Researcher: How can a small helical protein hold on to a nuclease surface where greasy side chains sit among charged groups and backbone that needs hydrogen-bond partners? The target nuclease is: MELQRFVYAATVKRVVDGDTADLVVDLGFHTSQEMRVRLLGINAPETYGVPHDSDEYQAGKRAADYLRERVEGKEVVLRTEKDRTGKYGRYLATLYLGETDVNEELVEKGLVKRATY

The starting minibinder is: GFSFFSALKAAKKKDGDDEEEEEALLAAMQKQLKRLIEILMKKLKALAKENGGDEQEAAFEALYEELVAMREQGDVDQLDLFDIVLQMRQSFEQ

Predicted starting complex, target first:
Amino acid sequence: MELQRFVYAATVKRVVDGDTADLVVDLGFHTSQEMRVRLLGINAPETYGVPHDSDEYQAGKRAADYLRERVEGKEVVLRTEKDRTGKYGRYLATLYLGETDVNEELVEKGLVKRATY
Amino acid sequence: GFSFFSALKAAKKKDGDDEEEEEALLAAMQKQLKRLIEILMKKLKALAKENGGDEQEAAFEALYEELVAMREQGDVDQLDLFDIVLQMRQSFEQ
Repeated sequence: MELQRFVYAATVKRVVDGDTADLVVDLGFHTSQEMRVRLLGINAPETYGVPHDSDEYQAGKRAADYLRERVEGKEVVLRTEKDRTGKYGRYLATLYLGETDVNEELVEKGLVKRATY
Repeated sequence: GFSFFSALKAAKKKDGDDEEEEEALLAAMQKQLKRLIEILMKKLKALAKENGGDEQEAAFEALYEELVAMREQGDVDQLDLFDIVLQMRQSFEQ
């Protein structure tokens, strides 16, 4: 992979929910850094604090389960940017599994909705 | 150590007064980033000793100064640090 700003190789450590994942970013020099990212441009149905028998929870679980099966434990390329509206400074990312834009795949499969910040 | 991801997940599960837990998560992240800065400063010194060209000397001076300044900040931005590492790779990798 050619070196570019805000484009990194990483391994998906775990999927938190349908639009959030924890990554280990390869920095070179035998170093790596943990990073939580929110998938840019999408909104998954909520699972936190929502009754488990609700349609919202079940839809969110389907999105998270799909994403987990798709990328967890695998090497990805991420394009990142900082969420400038967040107090904490959350990080936004598009995940690529090979040539596939995973954020877009989730939308195309009807698992998540398009969103804007 | 304390896992940054474990702390973040615990905080996400609470809705209420989250400032105490958010502060702990931010502090844990900052500790990790400050440790990474120290590692990178050592690596940069080693790279500079191995490389004596004018371009590498100028890169060392600029990048080392940036790392020192970043270490002194209260809150380190993760992407800013990653950008410094990218510049180190561009200047010192074959």

Modeller: It has to cover the greasy parts without stranding polar groups away from water. Here the binder mainly uses helices 2 and 4, facing the target's strands and neighboring loops. All structures and outcomes we discuss are computed, not measured, with each effect inferred from how a predicted interface is rated.

Researcher: What comes of F to H at position 5, L to F at 8, K to V at 14 and D to N at 77?

Modeller: The predicted effect is negative. The helix 1 residues have little target contact before or after, but loop residue 77 gives up its charge and its salt bridge to target K82. That may contribute, although the binder also shifts position. The starting sequence remains the working design.

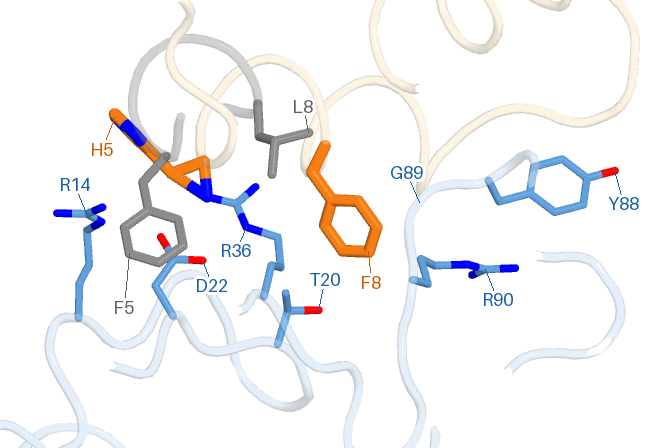
The substitutions at binder positions 5 and 8 near target R14, R36 and Y88, with old side chains gray, new ones orange and target residues blue. Only one of the repeated predictions is pictured each time, with dashes for its possible hydrogen bonds; the description keeps to bonds found in a majority of the models.

Researcher: And D to K at position 18 with Q to A at 78?

Modeller: This pair is predicted to stabilize the complex, and it enters the working design. In helix 2, K18 grazes target E46 and Y48, where aspartate had no lasting contact. In helix 4, A78 gives up glutamine's hydrogen bond to the target E34 backbone but keeps its backbone bond and packing with target Y91. The binder resettles, bringing its F4 against target R36 and its Q32 to target E34. A smaller side chain may allow this, but neither substitution is isolated.

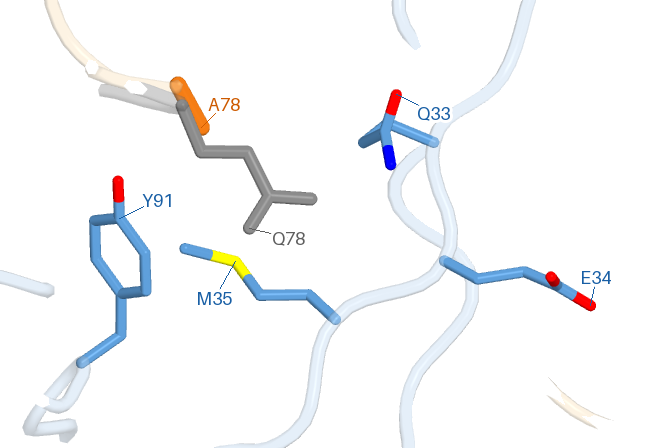
Q to A at binder position 78, with target E34, M35 and Y91.

Researcher: What about E to W at position 19, E to M at 22, K to V at 43 and D to I at 77?

Modeller: They are computed to be strongly unfavorable, and the binder cannot be placed reliably. Previously, E19 and D77 paired with target K87 and R84, while E22 and K43 lay against target Y88 and F29. Hydrophobic replacements cannot make those salt bridges, which is one possible cause.

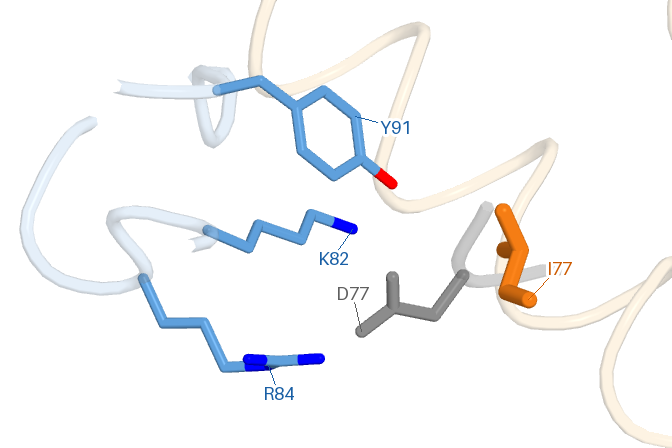
D to I at binder position 77, overlaid on the earlier pose with target K82, R84 and Y91.

Researcher: Suppose we take E to R at position 21 and M to T at 29.

Modeller: That design is inferior by the score. Both sit in helix 2. Arginine loses the salt bridge E21 made with target R36, and short threonine merely brushes target Q33, whereas methionine reached target Y91. Either loss could matter.

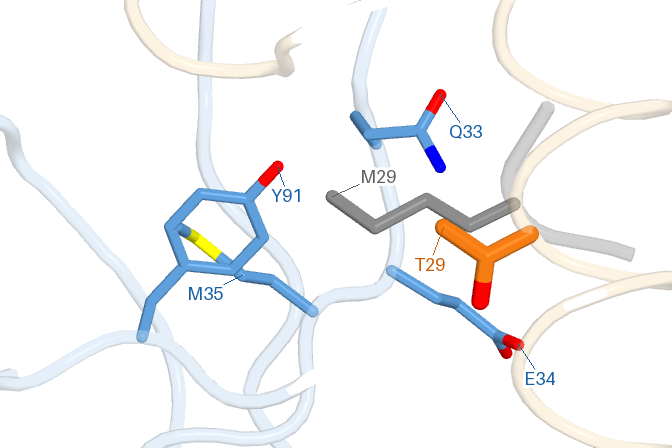
M to T at binder position 29, with target Q33, M35 and Y91.

Researcher: How does F to L at position 5 fare alone?

Modeller: It is computed to be favorable, so L5 joins the working design. The contacts do not explain why: phenylalanine in helix 1 rested on target K13 and E34, leucine has no consistent partner, and binder E19 loses its salt bridge to target K87.

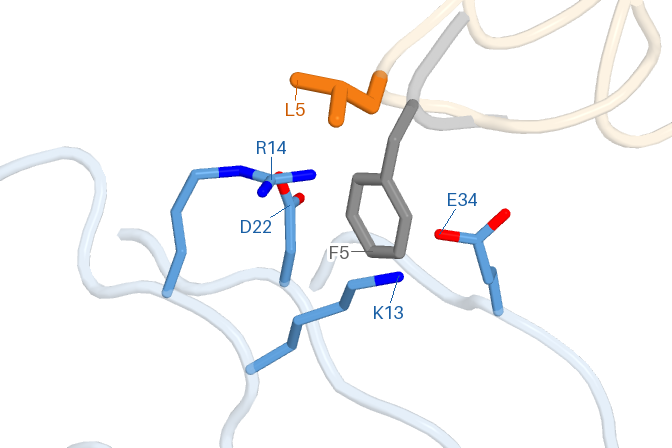
F to L at binder position 5, with target K13, D22 and E34.

Researcher: What of K to R at position 9 with F to M at 82?

Modeller: The predicted effect is strongly negative. Position 9 stays clear of the target. F82, in helix 4, covers target Y8, V25, L27, Q33 and M35, a mostly hydrophobic patch on the strands. Methionine keeps all but Q33, and binder F4 comes off target R36. Losing the broad ring may matter in this setting.

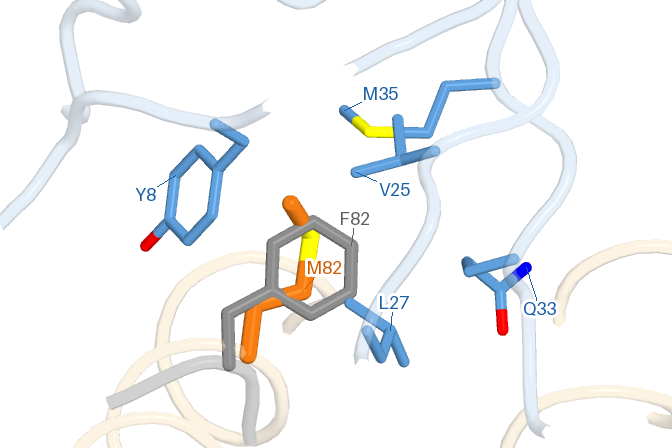
F to M at binder position 82, with target Y8, V25, L27, Q33 and M35.

Researcher: And L to F at position 8 with K to I at 18?

Modeller: They are predicted to destabilize the complex greatly. I18 still touches target Y48 but lacks the backbone hydrogen bond K18 makes there in the working design. F8 loses leucine's faint contacts, and binder F4 leaves target E34, M35 and R36, suggesting that helix 1 is displaced.

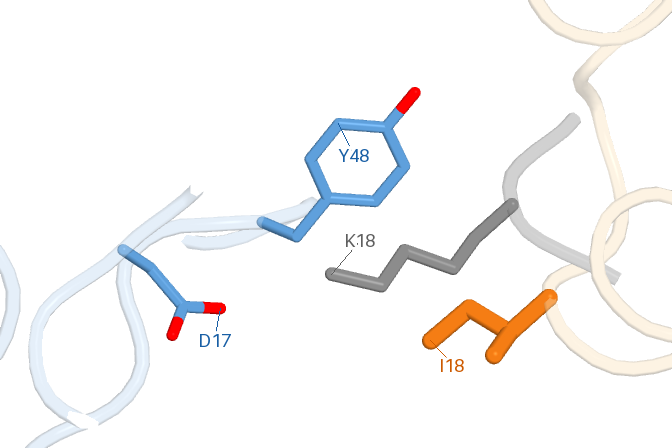
K to I at binder position 18, with target D17 and Y48.

Researcher: Consider K to D at position 18, I to V at 37, A to Q at 78 and V to A at 85.

Modeller: This design is far inferior by the score, with no trustworthy placement. It reverses the accepted substitutions facing target Y48 and Y91, and trims V85, which rested on target L27 and F29. I37 had no regular target contact. The blame cannot be divided.

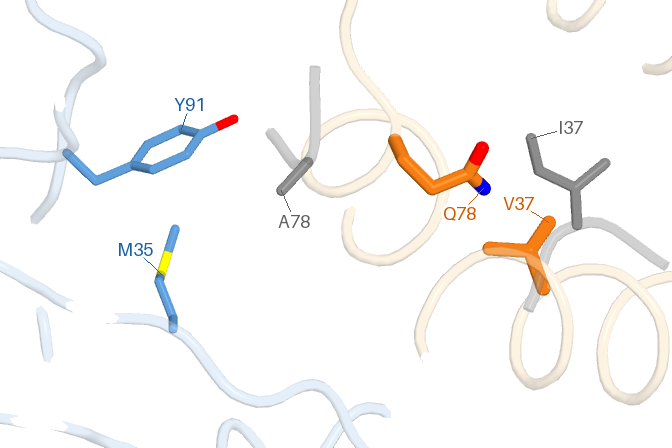
A to Q at binder position 78 and I to V at 37, overlaid on the earlier pose with target M35 and Y91.

Researcher: What does F to M at position 82 do by itself?

Modeller: It is computed to be highly unfavorable. Methionine again misses target Q33, and binder M29 loses target M35, although binder E22 gains target Y88. With these neighbors, a flexible chain seems to fill the patch less well than a ring.

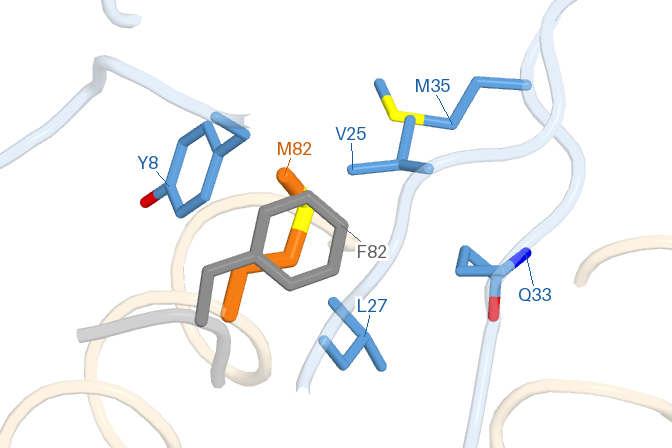
F to M at binder position 82, with target Y8, V25, L27, Q33 and M35.

Researcher: And L to Q at position 86?

Modeller: The predicted effect is about neutral, and the working design keeps leucine. From helix 4, L86 lies along target L3, Q4 and R5. Glutamine touches target L3 and Y8 and hydrogen-bonds to the target Q4 backbone, perhaps making up for the lost hydrophobic contact.

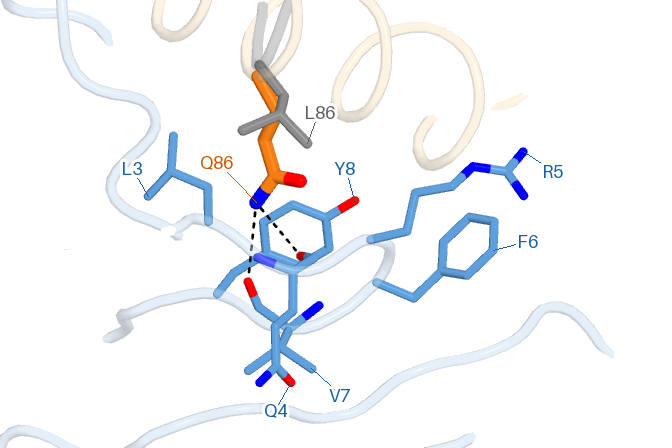
L to Q at binder position 86, with target L3, Q4, R5 and Y8.

Researcher: What happens with E to D at position 22 and L to E at 79?

Modeller: They are predicted to destabilize the complex severely, leaving its arrangement uncertain. L79 in helix 4 nestled against target F6, T80, E81 and Y91, so glutamate would put a charge beside aromatic rings and another acid. That is a plausible cause, though shortening E22 could also break its salt bridge with target R90.

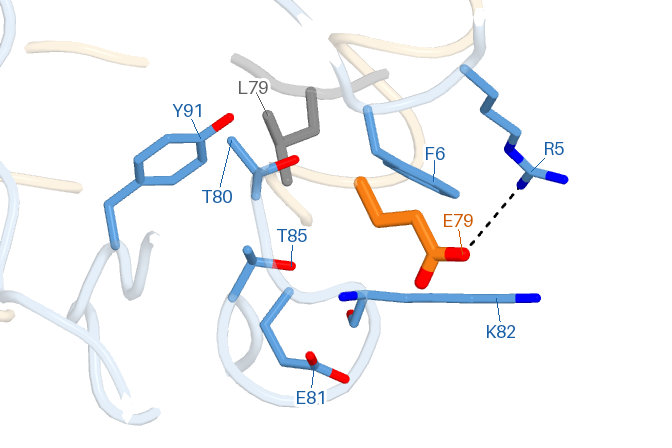
L to E at binder position 79, with target F6, T80, E81 and Y91.

Researcher: How about L to F at position 5, L to F at 33, D to E at 75 and L to I at 86?

Modeller: The predicted effect is large and negative. F5 regains contact with target K13 and E34, F33 keeps target Q33, and E75 loses a slight touch on target K82. I86 reaches target Y8 but leaves Q4 and R5, and its side chain cannot hydrogen-bond in compensation. No single cause stands out.

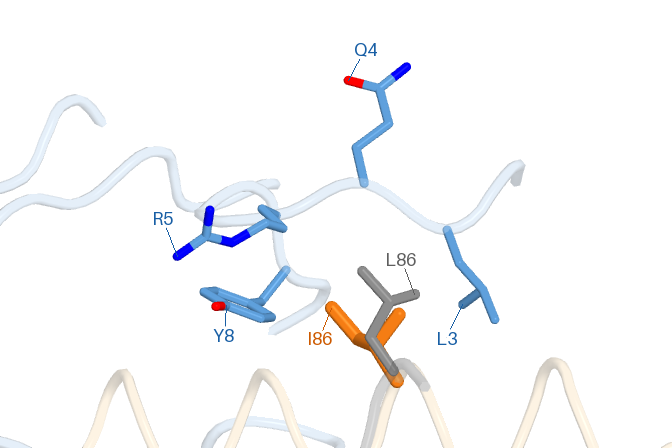
L to I at binder position 86, with target L3, Q4, R5 and Y8.

Researcher: What about just E to Q at position 21?

Modeller: It is far inferior by the score, and the contacts offer little explanation. Neither residue holds a steady target contact here, though binder L86 loses target R5. E21 pairs with target R36 in some other predicted complexes, so its charge may matter.

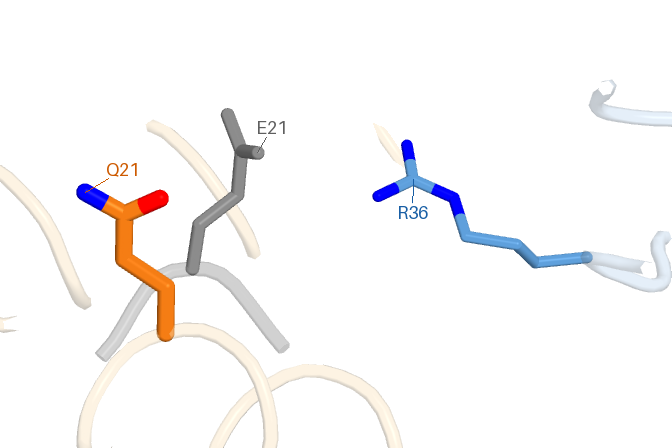
E to Q at binder position 21, with target R36.

Researcher: Take F to K at position 4, L to V at 25, L to A at 36 and L to Q at 86.

Modeller: These are computed to be unfavorable. F4 lay across target D22, E34, M35 and R36, with a backbone hydrogen bond to E34, and lysine retains none of this. V25 keeps target R36, but A36 only skims target T31, and Q86 makes just glancing contacts. Reduced packing probably contributes.

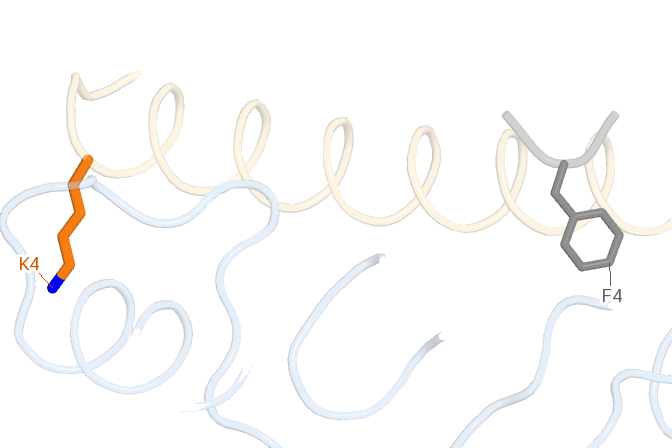
F to K at binder position 4, with the old binder overlaid on the new pose.

Researcher: And F to M at position 4 with L to I at 8?

Modeller: The pair is predicted to destabilize the complex. M4 loses the ring's contacts, and I8 loses leucine's light touch on target R14 and R36. Hydrophobicity alone may be insufficient at position 4, though that substitution is not isolated.

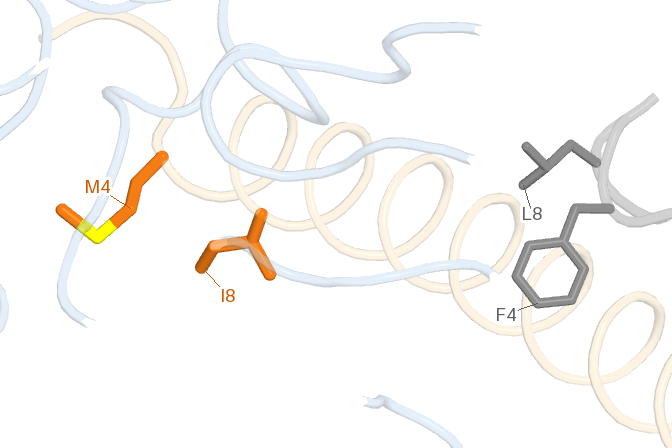
F to M at binder position 4 and L to I at 8, with the old binder overlaid on the new pose.

Researcher: What about F to M at position 82, L to Q at 86, S to V at 91 and E to M at 93?

Modeller: The predicted effect is positive, and all four enter the working design. M82 still misses target Q33, but Q86 hydrogen-bonds to the backbone of target Q4 and V7. M93 leaves glutamate's partner, target F29, for target M1 and L3, while V91 has no stable contact. Binder Q90 gains a bond to the target L3 backbone, and binder F92 covers target F29. Since M82 alone is unfavorable and Q86 alone neutral, the gain seems to depend on context, perhaps a better fit along the target's N-terminal segment.

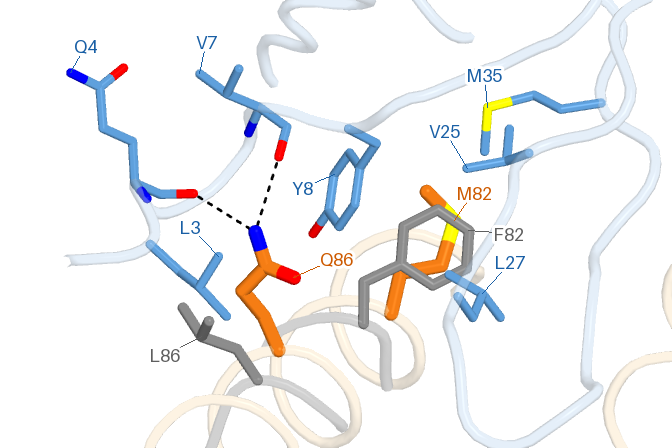
F to M at binder position 82 and L to Q at 86, with target L3, Q4, V7, Y8, V25, L27 and M35.

Researcher: What follows from D to E at position 75 and D to I at 83?

Modeller: They are computed to be very unfavorable. Position 75 stays off the target. In helix 4, I83 keeps contact with target F6 but cannot make aspartate's salt bridge to target R5, and binder D80 also loses its bridge to target K82. Lost charge pairing is a likely contributor.

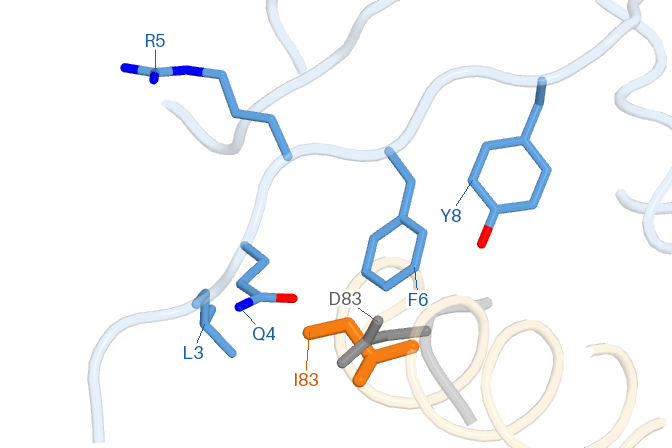
D to I at binder position 83, with target R5, F6 and Y8.

Researcher: And M to V at position 29 with D to W at 83?

Modeller: That design is much inferior by the score, and no dependable binding arrangement emerges. Valine may be too short to reach target M35 and Y91 as methionine did, while tryptophan replaces the partner of target R5 with uncharged bulk.

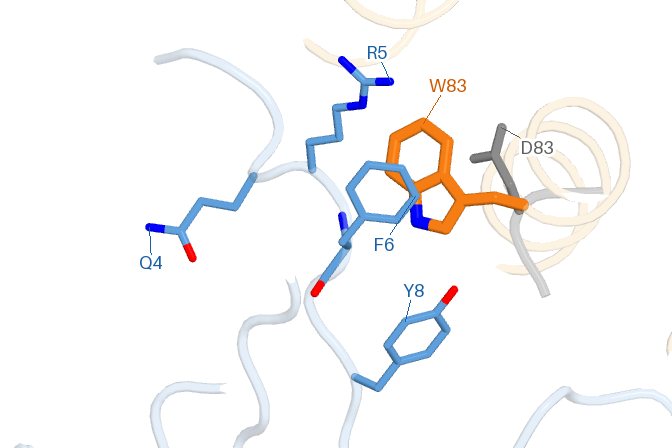
D to W at binder position 83, with target R5, F6 and Y8.

Researcher: Which design comes out best overall?

Modeller: The working design, carrying L5, K18, A78, M82, Q86, V91 and M93. It is far superior to the start by the score, with a confidently predicted interface. Its sequence is: GFSFLSALKAAKKKDGDKEEEEEALLAAMQKQLKRLIEILMKKLKALAKENGGDEQEAAFEALYEELVAMREQGDVDALDLMDIVQQMRQVFMQ

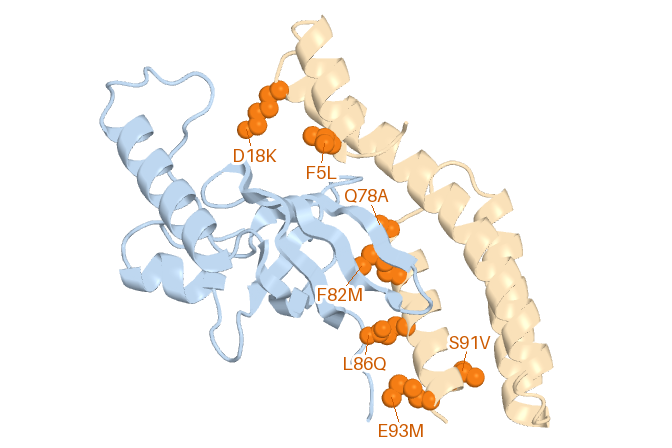
The whole final complex, with the target pale blue, the binder pale orange and side chains that differ from the start as orange spheres.

Researcher: So what does this target want from a binder?

Modeller: The predictions favor a hydrophobic face on helix 4. Binder L79 and a small A78 meet target Y91, position 82 covers target Y8, V25, L27 and M35, and V85, M88 and F92 gather around target F29. Phenylalanine suits position 82, with methionine favored only alongside Q86, V91 and M93. Binder Q86 and Q90 supply amides to the target's N-terminal backbone, with M93 against target M1 and L3.

Around that core, they favor acids at binder positions 21, 77 and 83, opposite target R36, K82 and R5. They also favor an aromatic at 4 over target E34 to R36, lysine at 18 by target Y48, and a long hydrophobic chain at 29. Designs that remove those acids, put a charge at 79, shorten 29 or replace F4 all fare worse in prediction, though most of that evidence comes from combined substitutions.